A lysine in a loop of the target sits among three acidic side chains of an antibody. The target is a bacterial extradiol ring-cleavage dioxygenase LigAB LigA subunit domain-containing protein, possibly one domain of it, and the binder is an antibody Fv. All structures here are model-generated, and all binding effects are predicted from them rather than measured.

Target sequence: MAKSLADFLEELDSNAELKEAYLKNPVATAEKYGLANDDVALIKNKDWDAVQKQFENLGSDPKVHSY

Starting binder: VH: QVQLVQSGAEVKKPGASVKVSCKASGYTFTDYFMNWVRQAPRQGLEWMGMIDPDDGTTRYAQKFKDRVTMTRDTSTSTVYMELSSLRSEDTAVYYCARALGPNSPDGFDYWGQGTLVTVSS VL: DIVMTQTPLSLSVTPGQPASISCRSSESLLVFSFLQELYWYLHKPGQPPQLLIYLGSHRASGVPDRFSGSGSGTDFTLKISRVEAEDVGVYYCMQDLRLPWTFGGGTKVEIK

Predicted structure:
């Protein structure tokens, strides 16, 4: 079962090892975490507006809203 | 050791087209986006577009989208950039540049040596 | 398009002295709470550009530790702690937050 993008982004904010892995290879880190292919594609394409929109649908987390 | 080797200098007349090649070696060709950047005389660097060599998908800067075509040949690990309807303003050194991270449209770590294209009447 | 503004346009530096280059973006380059979509390149005469700093502050492989990047959001700085003759060239910042990728106008560094 695919893990949520919201949980991934929240853990990126607090987990130094995951953050370091993301900096080296964002797409592989998202895949290894277990995100669905559609969510990995948002990261691959740098579709930050679509990422922001998912947080609005789940209730905002101001720490992740960056433009 | 990553290496990007570009085709040689070209002299073209206005209205012609030019096709510059960039042959990659030393890494898995299909894993990294390839970008094209140019620099006109006494000007800064200008991004033109990129290609995902895995599936051939392209993204072009709006300024060039009607005149630029980027393609690749996975059997030779080569990307191509073709610019049509050349003008004197297109005189520049053209660089290919590989994305830093695999499978991501990132900034660039390795650059080709550059190809001078001169457009003159 | 994201506009990248570099200052100064040129620097003339005595060897061994520090240099500092500023890059300002027209919108924040911060993604999440930590990711700065900002790069620094050096374009030496007769060579292709080379990557110095990625993601705001990370030195590329083989880049001497006298180069450091700092800053966040819209305001970024490249510092050279002691300029050497081999550091001569034009320095560019670049953003990869939103297409099209855009560069700063460049800062020429020369030795006095």
């Amino acid at each position: 079962m695919a893990k949520s993008l919201a949980d991934f982004l929240e853990e990126l904010d607090s987990n130094a090892e995951l953050k370091e892995a993301y900096l080296k290879n964002p797409v592989a880190t998202a895949e290894k975490y277990g995100l669905a292919n559609d969510d990995v594609a948002l990261i691959k394409n740098k579709d930050w507006d679509a990422v922001q929109k998912q947080f609005e649908n789940l209730g905002s987390d101001p720490k992740v809203h960056s433009y | 050791q990553v290496q990007l080797v570009q085709s040689g200098a070209e002299v073209k007349k206005p209205g012609a087209s030019v096709k510059v090649s960039c042959k990659a070696s030393g890494y898995t060709f299909t894993d990294y986006f390839m970008n094209w950047v140019r620099q006109a005389p006494r000007q800064g660097l200008e991004w033109m577009g990129m290609i995902d060599p895995d599936d051939g998908t392209t993204r072009y800067a709006q300024k060039f989208k009607d005149r630029v075509t980027m393609t690749r040949d996975t059997s030779t690990s080569t990307v191509y950039m073709e610019l049509s309807s050349l003008r004197s303003e297109d005189t520049a050194v053209y660089y290919c540049a590989r994305a830093l991270g695999p499978n991501s449209p990132d900034g660039f770590d390795y650059w080709g040596q550059g190809t001078l294209v001169t457009v003159s009447s | 398009d994201i506009v990248m503004t570099q200052t100064p346009l040129s620097l003339s530096v005595t060897p061994g002295q520090p240099a500092s280059i500023s890059c300002r973006s027209s919108e924040s380059l911060l993604v999440f709470s930590f990711l700065q979509e900002l790069y620094w390149y050096l374009h030496k005469p007769g060579q292709p550009p080379q990557l110095l700093i990625y993601l705001g502050s990370h030195r590329a492989s083989g880049v001497p530790d006298r180069f450091s990047g700092s800053g966040s959001g819209t305001d970024f700085t490249l510092k050279i702690s002691r300029v050497e003759a081999e550091d001569v060239g034009v320095y560019y910042c670049m953003q990869d937050l939103r297409l099209p990728w855009t560069f700063g106008g460049g800062t020429k560094v020369e030795i006095k």

Numbering runs sequentially along each chain, and our lysine is target K46. Its salt-bridge partners are heavy-chain D106 and light-chain E37 and D96. Nearby, CDR-L1 lays nonpolar side chains over target L9, L12, Y22, L23 and W48. Each mutant is made from the incumbent, the best design so far, and compared with it.

## Light-chain L30V and L55I

Problem: Light-chain L30 in CDR-L1 makes a backbone hydrogen bond to target S66, and L55 in CDR-L2 rests against target L23. Would L30V with L55I leave binding any different?

Solution: No, predicted binding is essentially the same, and the starting design stays. The valine only grazes target H65 and S66, and the isoleucine target L23, suggesting that neither original contact contributes much.

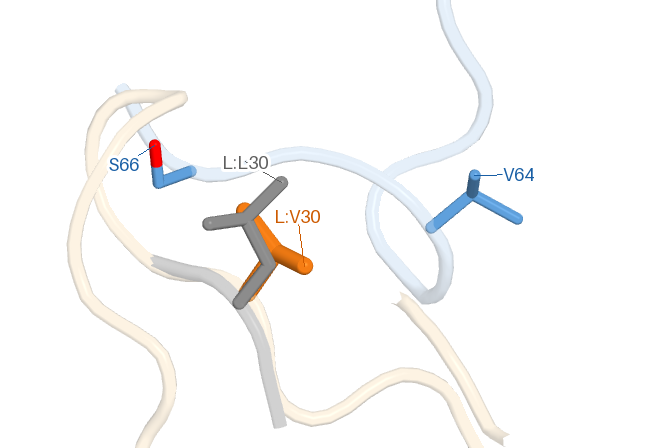
Light-chain L30V beside target V64 and S66, with the old side chain gray, the new one orange and target residues blue. These views use one predicted model apiece and draw its polar contacts as dashes; some don't hold up in repeat predictions, and the text doesn't count them.

## Light-chain W101Y

Problem: Light-chain W101 in CDR-L3 just reaches target K46. What verdict would you give W101Y?

Solution: Neutral; computed binding is flat, and the tryptophan stays. The smaller tyrosine holds no lasting contact with the target, but there is probably little to lose here.

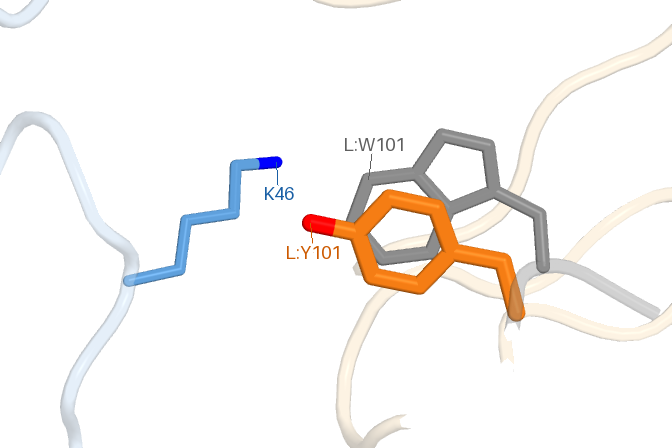
Light-chain W101Y with target K46.

## Heavy-chain D52R and light-chain E37V

Problem: Heavy-chain D52 in CDR-H2 brushes target K44, while light-chain E37 in CDR-L1 pairs with target K46. Is binding better after D52R and E37V, or not?

Solution: Not better; it is predicted to be worse, and both are dropped. The mutant cannot be placed reliably on the target. Putting a positive charge near one lysine and taking a negative charge from another could each hurt.

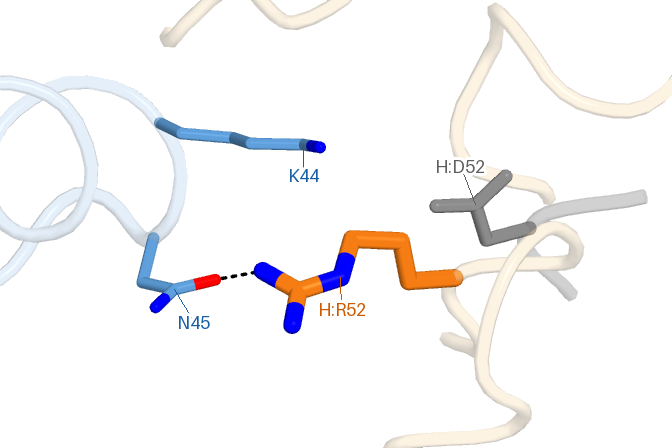
Heavy-chain D52R with target K44 and N45.

## Heavy-chain N103Y

Problem: Heavy-chain N103 in CDR-H3 lightly touches target V27 and K44. Would you expect N103Y to help engage the target?

Solution: No, modelled engagement seems unaffected, so the incumbent stands. The ring does settle against target V27, but that added contact brings no evident benefit.

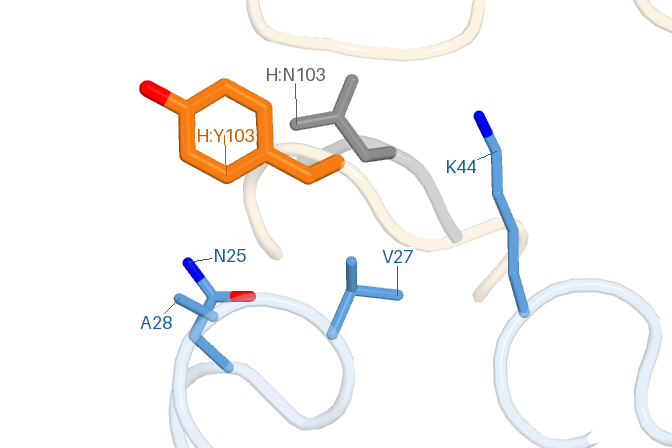
Heavy-chain N103Y with target N25, V27, A28 and K44.

## Heavy-chain N103D and light-chain L30P

Problem: Heavy-chain N103 still skims target V27 and K44, and the light-chain L30 backbone bonds to target S66. Would N103D with L30P change how the antibody binds?

Solution: Yes, it is predicted to bind more weakly, and neither is kept. No trustworthy arrangement of the complex emerges. Proline restricts the backbone and lacks an amide hydrogen, so it may distort CDR-L1, although this pair alone cannot assign blame.

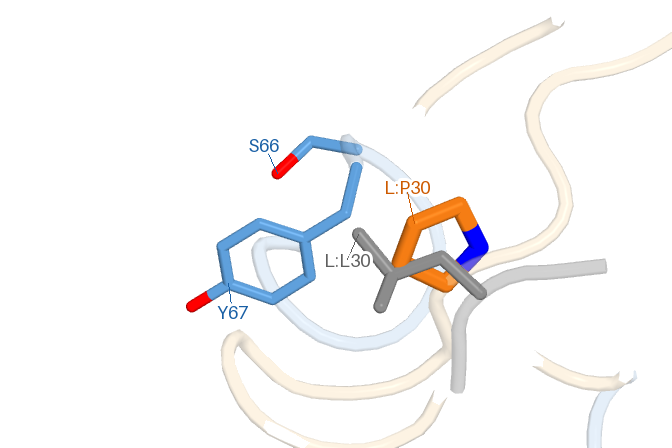
Light-chain L30P with target S66 and Y67.

## Light-chain R98M

Problem: Light-chain R98 in CDR-L3 makes glancing contact with target Y67. What is your verdict on R98M?

Solution: Neutral; predicted binding is level, and the arginine remains. Methionine finds no consistent partner on the target, and the lost charge appears to matter little at this fringe position.

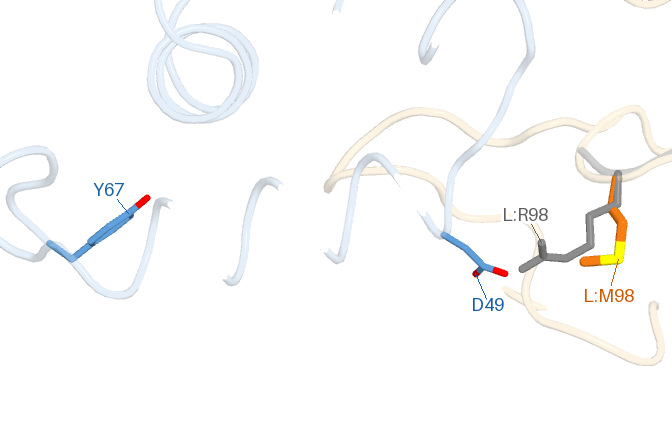
Light-chain R98M with target D49 and Y67.

## Heavy-chain S104V

Problem: Heavy-chain S104 in CDR-H3 scarcely meets target K46. Is binding better after S104V, or not?

Solution: Better, yes, by prediction, and this mutant becomes the incumbent. Valine nestles against target P26, and light-chain L97 gains contact with target H65. Trading a small polar side chain for a branched hydrocarbon plausibly suits the nonpolar proline ring.

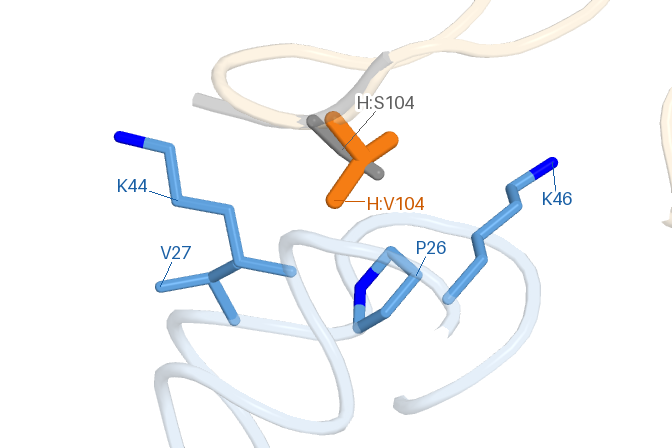
Heavy-chain S104V with target P26, V27, K44 and K46.

## Light-chain S28A and V31F

Problem: In CDR-L1, light-chain S28 lies against target S66, and light-chain V31 against target W48. Would you expect S28A with V31F to help?

Solution: No, the pair is predicted to hinder engagement severely and is discarded. The modelled complex is too uncertain to supply contacts. Phenylalanine may be too bulky beside the tryptophan, though losing the serine hydroxyl could also matter.

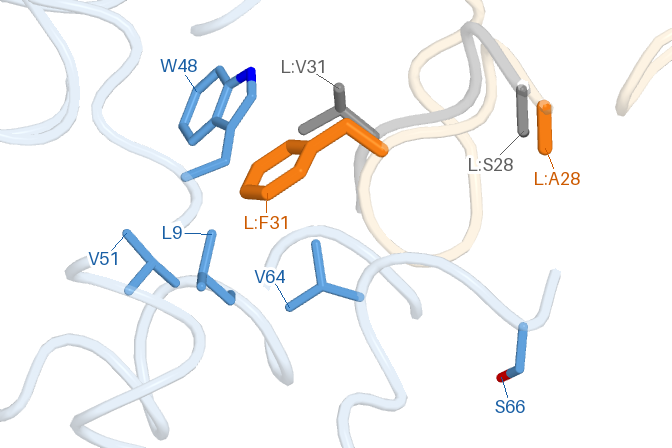
Light-chain V31F and S28A with target L9, W48, V51, V64 and S66.

## Heavy-chain P105V and light-chain L55Y

Problem: Heavy-chain P105 in CDR-H3 meets target K46 through packing and a backbone hydrogen bond, while light-chain L55 now only grazes target L23. Would P105V with L55Y make the antibody bind any differently?

Solution: Yes, more strongly in the prediction, and both are carried forward. Valine keeps the contacts with target K46, adds packing against target N45 and forms a backbone-to-backbone hydrogen bond with target K44. Tyrosine lies against target L23, and heavy-chain V104 shifts from target P26 to K44. Replacing proline frees an amide hydrogen, while tyrosine offers a broader surface, so either could explain the gain.

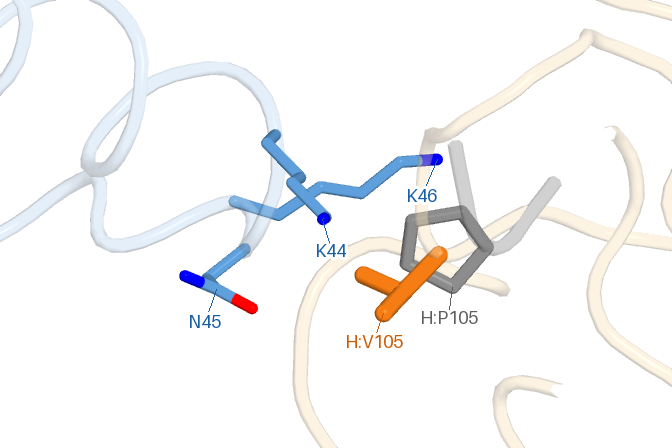
Heavy-chain P105V with target K44, N45 and K46.

## Heavy-chain F33Y

Problem: Heavy-chain F33 in CDR-H1 leans on target K44. What verdict would you give F33Y, which adds a hydroxyl?

Solution: Unfavourable; computed binding goes down, and phenylalanine stays. The ring still meets target K44, but that lysine loses its contact with heavy-chain V104 and the salt bridge it makes to heavy-chain D52 in the incumbent. Heavy-chain P102 also leaves target N25. The hydroxyl seems to unsettle its neighbours.

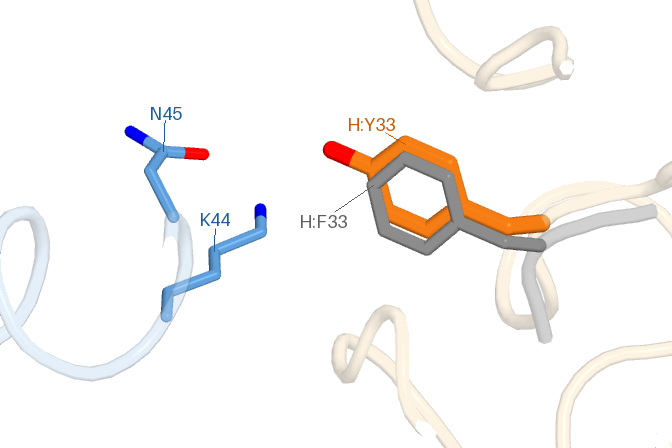
Heavy-chain F33Y with target K44 and N45.

## Heavy-chain D106L

Problem: Heavy-chain D106 in CDR-H3 forms a salt bridge with target K46. Does D106L make binding better, or not?

Solution: It does not. Predicted binding is worse, so aspartate is retained. Leucine hardly reaches the lysine, and light-chain E37 loses its packing there. New CDR-H3 contacts with target P26 and V27 apparently cannot repay the missing charge pair.

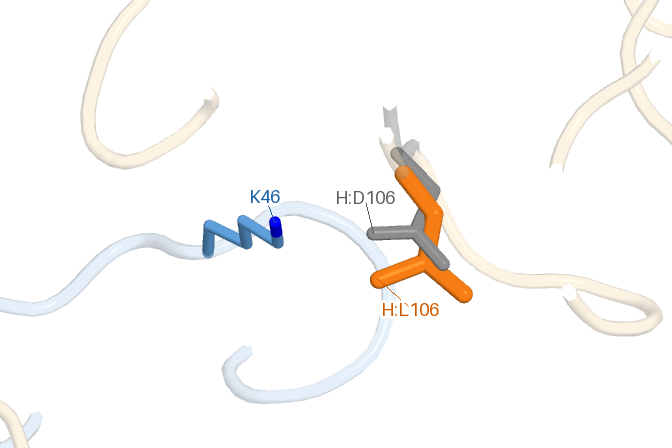
Heavy-chain D106L with target K46.

## Heavy-chain P102W and V104Q

Problem: In CDR-H3, heavy-chain P102 and V104 rest on target N25 and K44, respectively. Would you expect P102W with V104Q to aid engagement?

Solution: No, engagement looks unchanged in the model, and the incumbent holds. Both side chains keep those partners and reach target V27, with glutamine also touching target P26. However, heavy-chain V105 and light-chain D96 lose their backbone hydrogen bonds to target K46, so gains and losses may cancel.

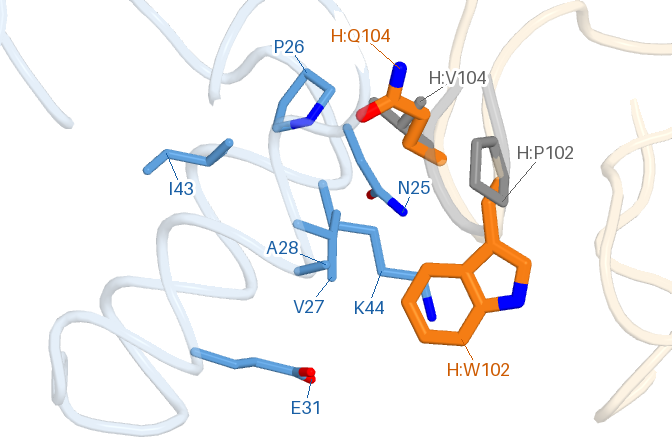
Heavy-chain V104Q and P102W with target residues including N25, P26, V27 and K44.

## Heavy-chain G101R

Problem: Heavy-chain G101 in CDR-H3 has no regular contact with the target. Would G101R leave binding any different from the incumbent's?

Solution: Yes, binding is predicted to be stronger, making this the new incumbent. Arginine hydrogen-bonds to the backbone of target Y22 and L23 and lies along target K24 and P26. Heavy-chain N103 and V104 also pick up target V27 and P26. A long hydrogen-bond donor reaches what glycine cannot, which apparently outweighs bringing a positive charge near target K46.

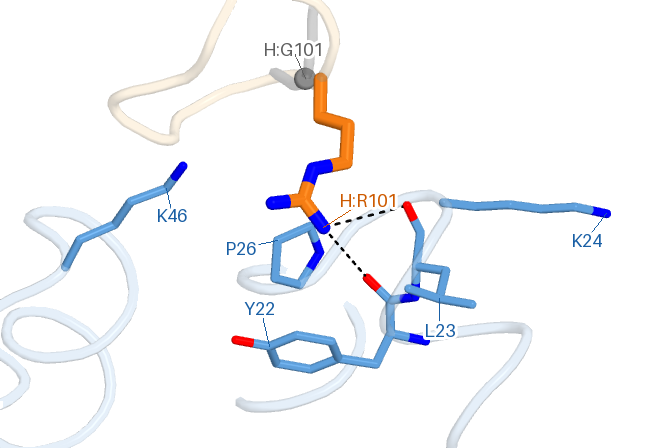
Heavy-chain G101R with target Y22, L23, K24, P26 and K46.

## Light-chain V31F and D96Y

Problem: Light-chain V31 sits against target W48, and light-chain D96 in CDR-L3 holds target K46 by a salt bridge and a backbone hydrogen bond. How would you judge V31F with D96Y?

Solution: Very unfavourable; predicted binding falls sharply, and neither is adopted. Phenylalanine still contacts target W48, while tyrosine lies against target K46 without either polar interaction. CDR-H3 also loses contacts with target N25 and V27. The missing acid is a plausible cause, but V31F now appears in two steep declines without being tested alone.

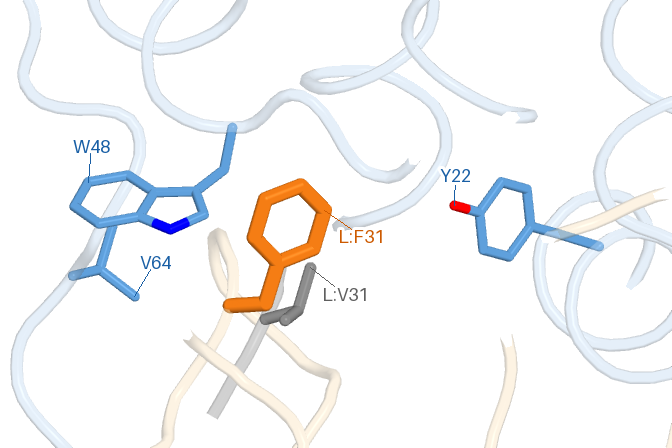
Light-chain V31F with target Y22, W48 and V64.

## Heavy-chain N103D

Problem: Heavy-chain N103 now rests against target V27. Is binding better after N103D alone, or not?

Solution: Not better; it is computed to be unchanged, and asparagine stays. Aspartate keeps the same contact. This points toward light-chain L30P as the trouble in their earlier pairing, although the incumbent has changed since then.

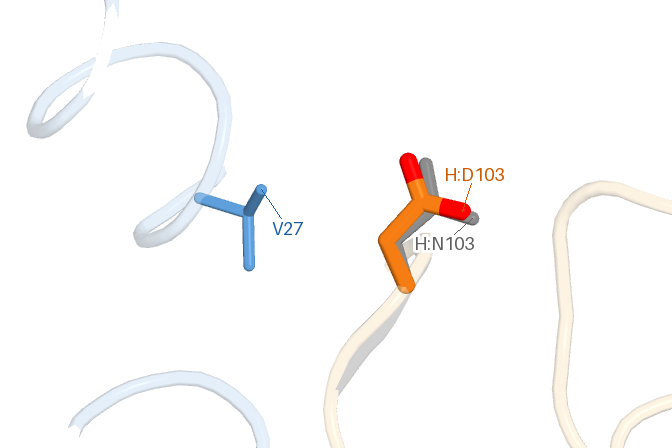
Heavy-chain N103D with target V27.

## Heavy-chain N103Q

Problem: Would you expect heavy-chain N103Q, which lengthens the amide side chain touching target V27, to help?

Solution: No, predicted engagement is about the same, and the incumbent remains. Glutamine also meets target V27. With aromatic, acidic and amide side chains all tolerated, this contact seems to demand little specific chemistry.

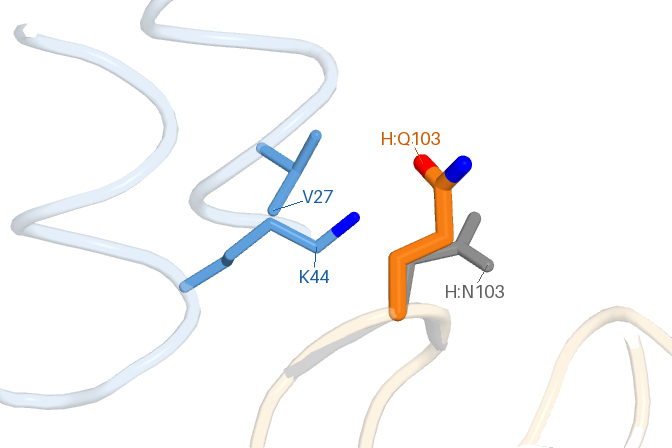
Heavy-chain N103Q with target V27 and K44.

## Heavy-chain D52E

Problem: Heavy-chain D52 has a salt bridge to target K44. Would the antibody bind any differently with D52E?

Solution: No, essentially no differently in the prediction, so aspartate is kept. Glutamate preserves the bridge, presumably because the flexible lysine accommodates an acid of either length.

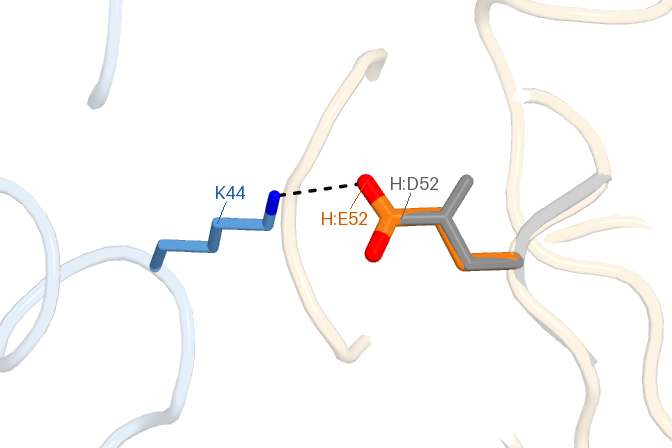
Heavy-chain D52E with target K44.

## Light-chain F32H

Problem: Light-chain F32 in CDR-L1 sits among target L9, L12, Y22, W48 and V64, sharing a backbone hydrogen bond with that valine. What verdict would you give F32H?

Solution: Neutral; modelled binding is flat, and phenylalanine stays. Histidine retains only target Y22 and W48 as partners but adds a hydrogen bond to the tyrosine, whose backbone loses its bond from heavy-chain R101. The new bond may compensate, though the contacts do not fully explain such tolerance.

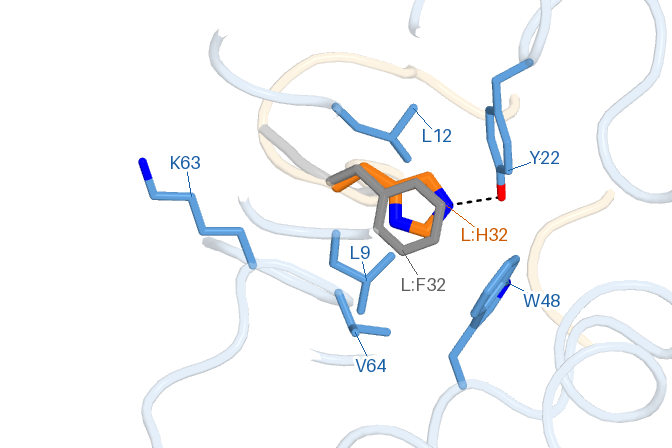
Light-chain F32H with target L9, L12, Y22, W48, K63 and V64.

## What the target asks of a binder

The best design carries heavy-chain G101R, S104V and P105V with light-chain L55Y. It is predicted to bind far better than the start, and its interface is modelled with confidence.

Final binder: VH: QVQLVQSGAEVKKPGASVKVSCKASGYTFTDYFMNWVRQAPRQGLEWMGMIDPDDGTTRYAQKFKDRVTMTRDTSTSTVYMELSSLRSEDTAVYYCARALRPNVVDGFDYWGQGTLVTVSS VL: DIVMTQTPLSLSVTPGQPASISCRSSESLLVFSFLQELYWYLHKPGQPPQLLIYYGSHRASGVPDRFSGSGSGTDFTLKISRVEAEDVGVYYCMQDLRLPWTFGGGTKVEIK

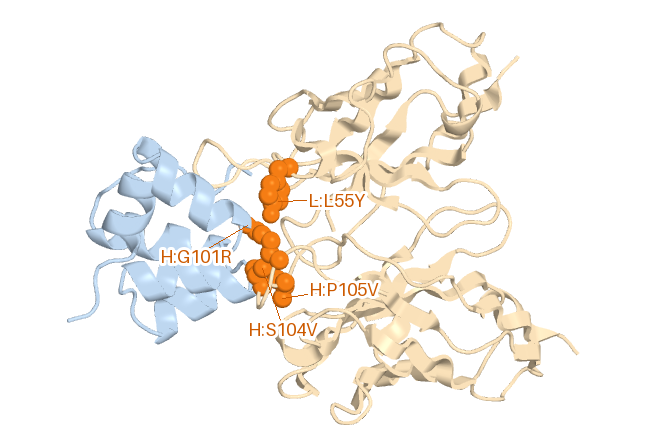
The whole final complex, with the target pale blue, the binder pale orange and side chains that differ from the start as orange spheres.

The predictions favor acids around the target's lysines. Target K46 pairs with heavy-chain D106 and light-chain E37 and D96, with the evidence clearest for the heavy-chain acid, the only one of these replaced alone. Target K44 accepts either acid at heavy-chain 52 and prefers phenylalanine to tyrosine at heavy-chain 33.

They also favor a CDR-H3 that fits closely against the target: arginine at heavy-chain 101 to reach the backbone of target Y22 and L23, and valine at heavy-chain 104 beside target P26. Valine at heavy-chain 105, bonded to the backbone of target K44, and tyrosine at light-chain 55, against target L23, are supported as a pair.

Over the target's nonpolar patch, the favored design keeps light-chain V31, F32, F34, L35 and L97, although histidine is tolerated at light-chain 32. Heavy-chain 103 and light-chain 98 and 101 appear forgiving. The predictions argue against stripping acids from around target K46 or adding a hydroxyl to heavy-chain F33 and, on the weaker evidence of paired substitutions, against arginine at heavy-chain 52, proline at light-chain 30 and phenylalanine at light-chain 31.